A phenylalanine on a helix of the ribonuclease P protein component from Rhodocyclales marked the site studied here, an aromatic patch bordered by lysines and arginines. A nanobody against this target was varied step by step, each variant built on the running best and compared with it. All structures and binding effects described were predicted by computer, and none was measured at the bench.

Target sequence: MSRVHQAEQAAVVSYAYPRTYRLCKTDDYSSVFAFRKAIRGRYFMLHYRPNGGSSARFGAVIAKRLAKRAVQRNLLKRLGRETFRLRRDDLPGCDLILRLNASVKGASKAQLREDIVTLLQRLPR

Starting nanobody: QLQLVESGGGLVQAGGSMRLSCAASRNIDDYFAGWHRQAPGKQRELVAKIFYEITDYADSVKGRFTISRDNTKNTVYLQMNSLKVEDTAVYYCAAVPGFSQRLYWGQGTQVTVSS

Predicted starting complex, target first:
């Protein structure tokens, strides 16, 4: 296998959203909330807990009262996952919950993405 | 104060199905919710949990039980299929607000599986 093919395979694996980078269990979520650390953004809050490892894990929760349409909630979750996935290698070893904390009425996709990026950059190192 | 009321328990033959309901006295959309059970002489054990769309199950019930919720009715369900005598227990509904330590319990509903 050539150097180019090996690099491309490594890049594809690096950007995948495998189970090792996801919060999959309810206990994962409750343990982060119980740590009581969060960073407040314009639209989102980012709850976090150090996990003792080298890799971050991510989950998103979007309350129906703040985003009533299922399509909208799915777009917000996807935006969170995509932003996390693209920045995963630069994040500290923390379990992360992105939680919608304000109405997104009148917010552009770019504004929402910028909010998430800023939250991820503010994680303690 | 949150109140939780279970219903739907009773007697069922092994291999049968049953659905338990847990009605909450107010909105619990942002709560962790779950079902526990306690058989005679045993400790209470987790059966299933739900938070938003995330679910977890005890190994002994995976593939047979399904937890779900209807937020318009403030109700959490446990669908139990392929019931076994070992599933005989009092089943309790539980809920915890996402950012609170206060755990709320229902009074329980008896499920008896006969062979």
């Amino acid at each position: 296998m050539s150097r180019v093919h090996q690099a491309e395979q490594a890049a594809v694996v690096s950007y995948a959203y495998p189970r090792t980078y996801r919060l999959c269990k309810t206990d994962d979520y409750s343990s982060v909330f119980a740590f009581r650390k969060a960073i407040r953004g314009r639209y989102f809050m980012l709850h976090y807990r150090p996990n003792g490892g080298s890799s971050a894990r991510f989950g998103a929760v979007i309350a129906k009262r703040l985003a009533k349409r299922a399509v909208q909630r799915n777009l917000l979750k996807r935006l969170g996952r995509e932003t996390f996935r693209l920045r995963r290698d630069d994040l500290p070893g923390c379990d992360l919950i992105l939680r919608l904390n304000a109405s997104v009425k009148g917010a552009s996709k770019a504004q929402l993405r910028e909010d998430i990026v800023t939250l991820l950059q503010r994680l303690p190192r | 104060q949150l109140q939780l009321v279970e219903s739907g328990g009773g007697l069922v033959q092994a291999g049968g199905s049953m659905r338990l309901s847990c009605a909450a006295s107010r909105n619990i959309d942002d709560y962790f919710a779950g079902w526990h059970r306690q058989a005679p002489g045993k400790q209470r054990e987790l059966v299933a949990k739900i938070f938003y769309e995330i679910t977890d199950y005890a190994d002994s019930v995976k593939g047979r039980f399904t937890i779900s919720r209807d937020n318009t009715k403030n109700t959490v369900y446990l669908q139990m299929n392929s019931l076994k005598v070992e599933d005989t227990a009092v089943y309790y509904c539980a809920a915890v607000p996402g950012f609170s330590q206060r755990l709320y319990w229902g009074q329980g509903t008896q499920v008896t599986v006969s062979s």

Residues are numbered sequentially along each chain, without an antibody numbering scheme.

## Variant 1: D56E and F99D

The binder's Asp56, in CDR2, lay against target Lys25 and Thr26, hydrogen bonding to the threonine's backbone and side chain. Phe99, in CDR3, rested on target Phe33, His47 and Arg99. Together, D56E and F99D were predicted to be severely damaging, and the start remained the running best.

No reliable binding pose emerged. A longer acid may have misplaced the hydrogen bonds, but this pairing could not separate the mutations' effects.

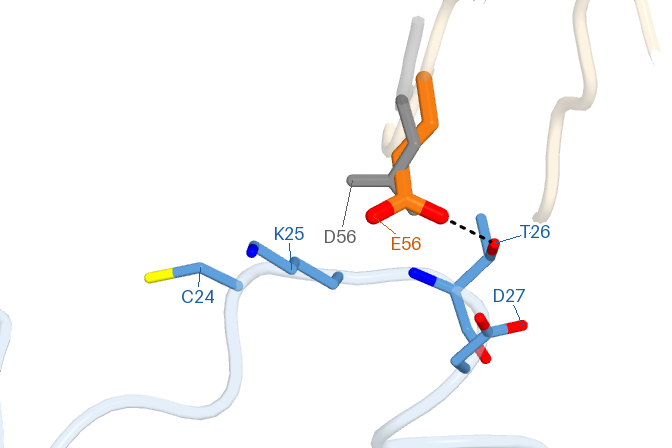
D56E beside target Lys25, Thr26 and Asp27, with the old side chain gray, the new one orange and target residues blue. The close-ups each come from a single predicted structure, whose polar contacts are dashed; the text follows the consensus of the predictions, so the two can differ.

## Variant 2: E53L

E53L put leucine in place of a CDR2 glutamate that formed a salt bridge with target Lys77. The mutation was predicted to be damaging and was dropped. Leucine only grazed the lysine, and the lost charge pairing probably explained the cost.

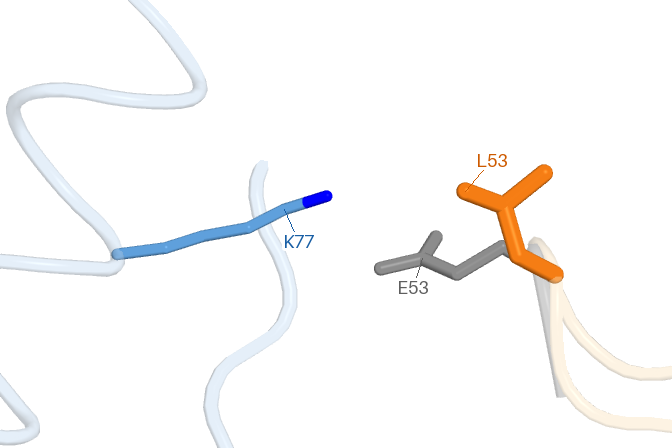
E53L next to target Lys77.

## Variant 3: F51L and Y52M

In CDR2, Phe51 pressed against target Tyr29 and Phe33, while Tyr52 covered target Val61 and Ala63. Exchanging both through F51L and Y52M was predicted to be highly damaging, so neither was kept. The complex could not be modelled with confidence. Aliphatic side chains may have replaced the flat rings poorly, though either mutation could have been responsible.

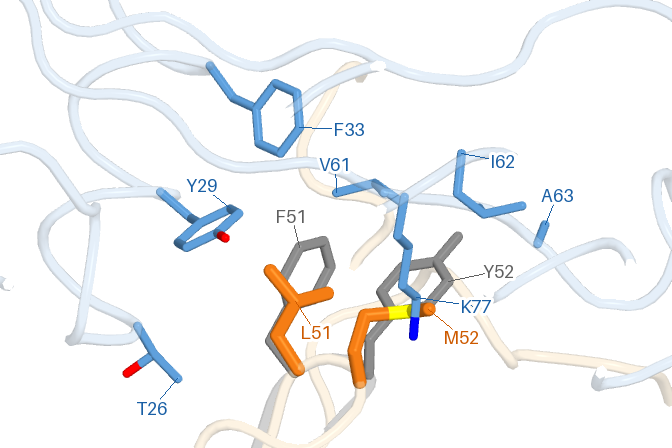
F51L and Y52M among target Tyr29, Phe33, Val61 and Ala63.

## Variant 4: D29E

D29E lengthened the binder's Asp29, a CDR1 residue with no lasting target contact. This was predicted to be advantageous, and the variant became the running best. Glu29 reached target Ala63 and Lys64 and hydrogen bonded to the lysine's backbone. The benefit could have come from removing aspartate as much as from making these contacts.

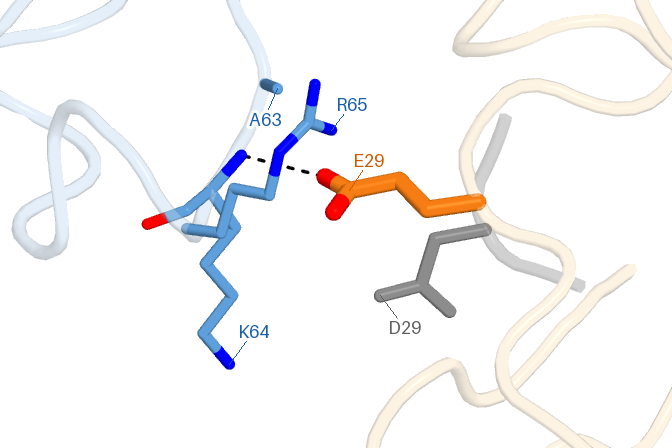
D29E alongside target Ala63, Lys64 and Arg65.

## Variant 5: F51S

In the running best, binder Phe51 touched target Tyr29, Phe33 and Val61. F51S, which substituted a small polar side chain, was predicted to be severely damaging and was discarded. No dependable pose was found, suggesting that this hydrophobic patch needed a large nonpolar partner.

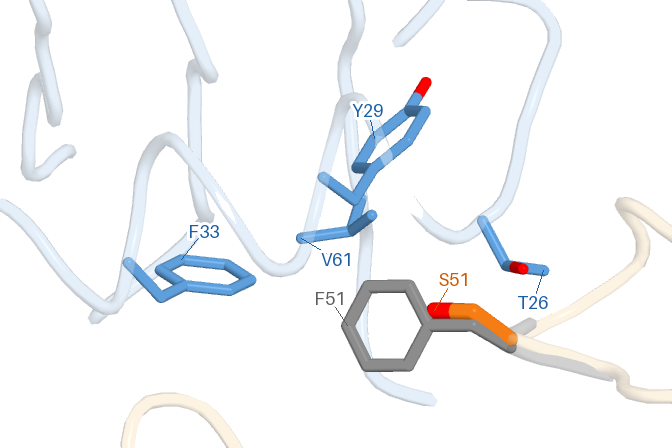
F51S laid onto the earlier design's pose, near target Tyr29, Phe33 and Val61.

## Variant 6: Y52F

Y52F removed the hydroxyl from the binder ring that lay on target Val61 and Ala63. It was predicted to be tolerated, with little change, and the running best kept tyrosine. Phe52 met the same residues, so the hydroxyl appeared dispensable.

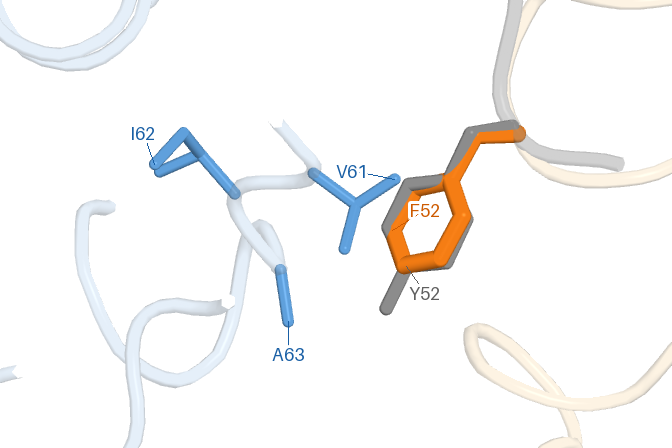
Y52F against target Val61, Ile62 and Ala63.

## Variant 7: V96M

The binder's Val96, in CDR3, had no persistent contact with the target. V96M was predicted to be advantageous and joined D29E in the running best. Methionine made no regular contact either, leaving the gain unexplained by the interface. An effect on loop shape was one possibility.

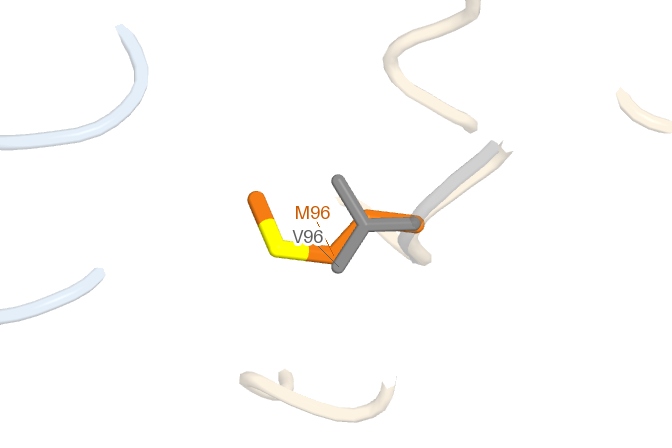
V96M, with no target residue near enough to be drawn.

## Variant 8: E29D

Binder Glu29 now formed a salt bridge with target Arg65, besides its contacts with Ala63 and Lys64. Shortening it again through E29D was predicted to be damaging, and glutamate stayed.

Asp29 merely brushed Arg65, although binder Lys49 gained a hydrogen bond to target Thr26 elsewhere. Aspartate thus seemed a poor fit here, with or without V96M.

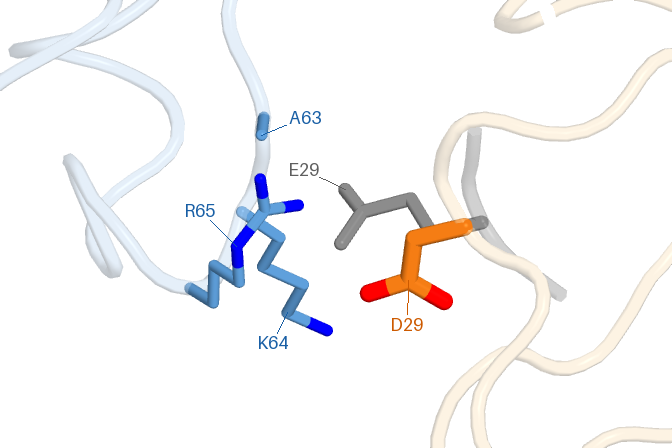
E29D near target Ala63, Lys64 and Arg65.

## Variant 9: F32G and I54L

F32G removed a CDR1 ring seated on target Thr26, Tyr29, Ser30 and Phe33. I54L reshaped a CDR2 side chain touching target Lys25, Thr26 and Tyr29. The pair was predicted to be strongly damaging and was set aside.

Gly32 had no stable contact, whereas Leu54 retained Thr26 and Tyr29 and traded Lys25 for Cys24. The missing ring was a plausible cause, but neither mutation was tested alone.

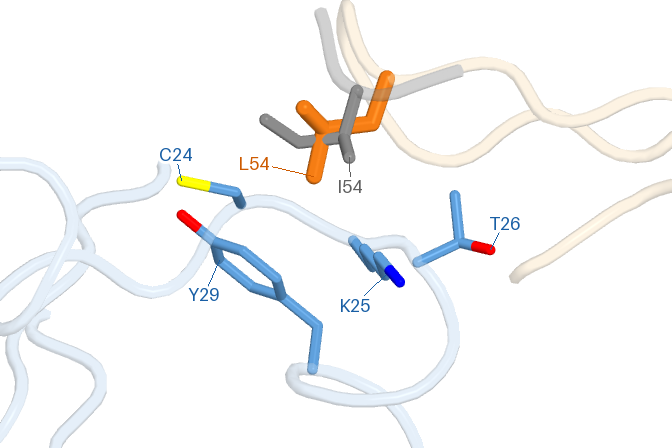
I54L beside target Cys24, Lys25, Thr26 and Tyr29.

## Variant 10: I54Q

I54Q introduced a polar amide where binder Ile54 met target Lys25, Thr26 and Tyr29. Predicted to be damaging, it was not carried forward. Gln54 held on to Tyr29 alone, probably because a flexible polar chain filled this space less well than a branched hydrophobic one.

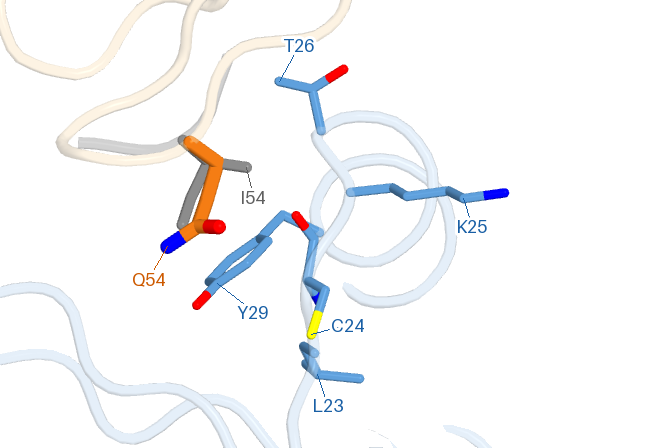
I54Q with target Lys25, Thr26 and Tyr29.

## Variant 11: I50H

Ile50, in CDR2, only skimmed target Thr26. I50H was predicted to be tolerated, making no real difference, and the running best stood. Histidine was equally marginal to the interface, which likely explained why such different chemistry mattered so little.

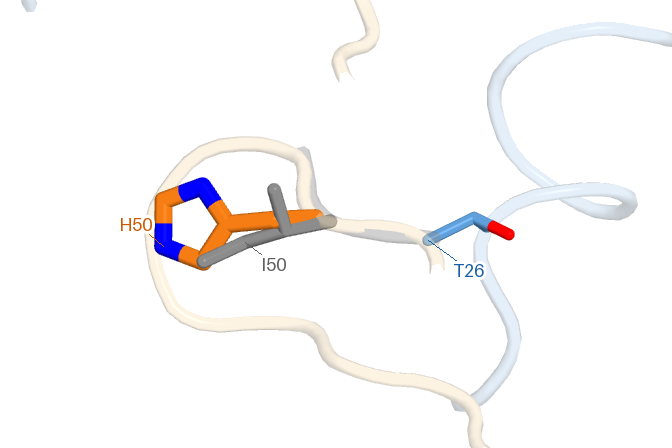
I50H near target Thr26.

## Variant 12: T55I and G98M

T55I altered a CDR2 residue in faint contact with target Thr26, and G98M added a side chain where CDR3 scarcely reached target Phe33. The combination was predicted to be advantageous, and both mutations entered the running best.

Ile55 made no consistent contact, while Met98 settled against target Phe33 and Arg99. Extra cover over the aromatic patch may have helped, though a contribution from T55I could not be excluded.

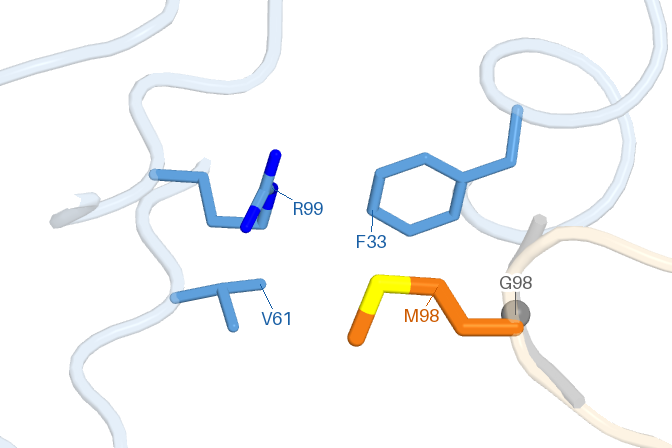
G98M among target Phe33, Val61 and Arg99.

## Variant 13: F32Y

F32Y added a hydroxyl to the binder ring lying on target Thr26, Tyr29, Ser30 and Phe33. The addition was predicted to be damaging, so phenylalanine was retained. Tyr32 gained a hydrogen bond to the backbone of Ser30 but lost Phe33. The new bond apparently did not repay the lost packing between rings.

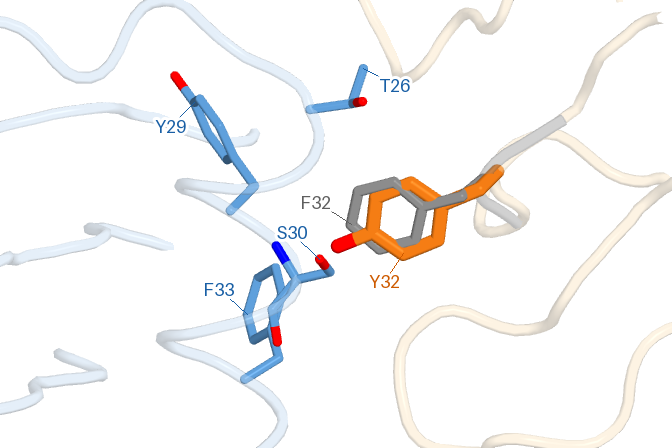
F32Y against target Thr26, Tyr29, Ser30 and Phe33.

## Variant 14: A33V and F99D

A33V enlarged the binder's Ala33, which had no sustained target contact, and F99D replaced the ring resting on target Phe33, His47 and Arg99. Together they were predicted to be tolerated, about level with the running best, and were not adopted.

Val33 stayed out of contact, and Asp99 just grazed target Arg36. The ring therefore seemed expendable here, perhaps because binder Met98 also covered Phe33 and Arg99. This cast suspicion on D56E in variant 1, although the backgrounds differed.

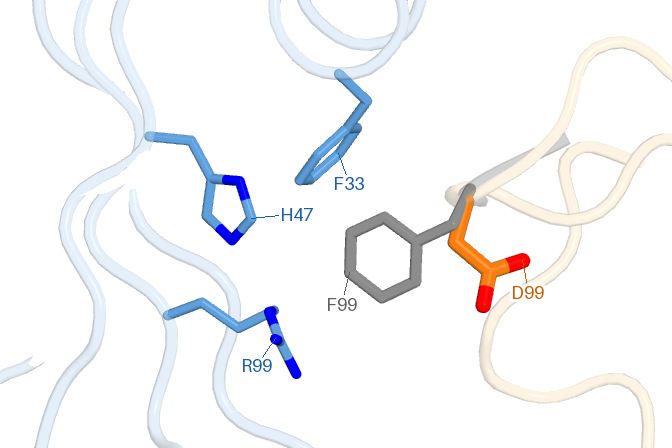
F99D beside target Phe33, His47 and Arg99.

## Variant 15: A33V and M98I

A33V, at the same noncontacting binder position, came with M98I, which changed the methionine lying on target Phe33 and Arg99. This variant was predicted to be tolerated but neutral, leaving the running best in place. Val33 again found no partner, and Ile98 kept only Phe33, hinting that the arginine contact added little.

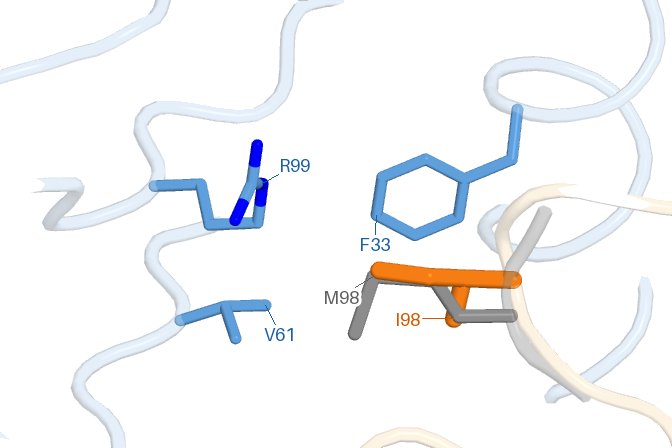
M98I near target Phe33, Val61 and Arg99.

## Variant 16: E29A

Binder Glu29 lay against target Ala63 and Lys64, hydrogen bonded to the latter's backbone. Trimming it through E29A was predicted to be tolerated, with no appreciable change, and the running best kept glutamate.

Ala29 lost those contacts at no evident cost. Glutamate's earlier advantage may therefore have reflected a drawback of aspartate, such as an effect on loop conformation, more than any grip on the target.

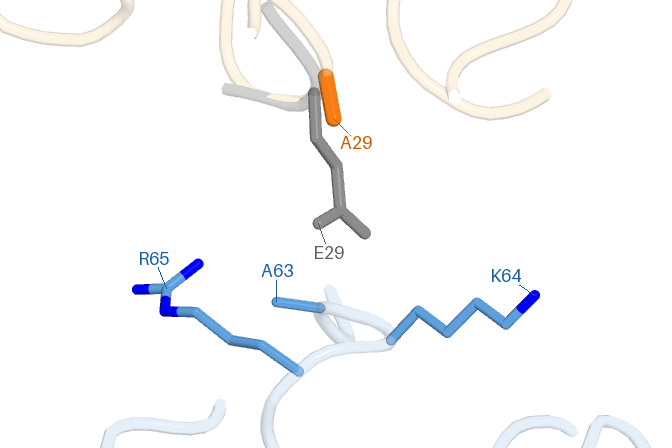
E29A alongside target Ala63, Lys64 and Arg65.

## The overall best and its lessons

The best design carried D29E, T55I, V96M and G98M. Together these were predicted to be highly advantageous relative to the start, and the interface was modelled with confidence.

Final nanobody: QLQLVESGGGLVQAGGSMRLSCAASRNIEDYFAGWHRQAPGKQRELVAKIFYEIIDYADSVKGRFTISRDNTKNTVYLQMNSLKVEDTAVYYCAAMPMFSQRLYWGQGTQVTVSS

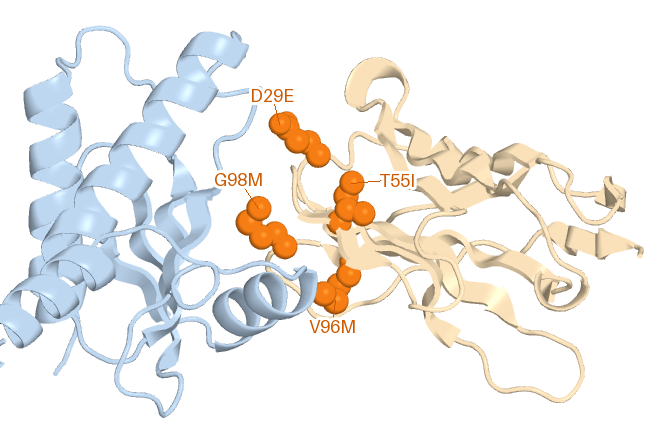
The whole final complex, with the target pale blue, the binder pale orange and side chains that differ from the start as orange spheres.

The predictions favored a hydrophobic core over target Tyr29 and Phe33, built from phenylalanines at binder positions 32 and 51 and isoleucine at 54. Either tyrosine or phenylalanine served at 52, and either methionine or isoleucine at 98. Met96 was favored without a direct contact, while Ile55 was never assessed alone.

Around that core, the models favored binder Glu53 opposite target Lys77. They also retained the hydrogen bonds from binder Asp56 to target Thr26, and salt bridges from binder Asp30 and Lys49 to target Arg65 and Asp27, respectively, though no variant isolated these. Binder position 50 was permissive, as was 99 in the later background, and 29 accepted glutamate or alanine.

By the same predictions, a binder should avoid aspartate at 29, tyrosine at 32, leucine at 53 and polar replacements such as serine at 51 or glutamine at 54. Changes that remove a core ring or disturb Asp56 call for the most caution.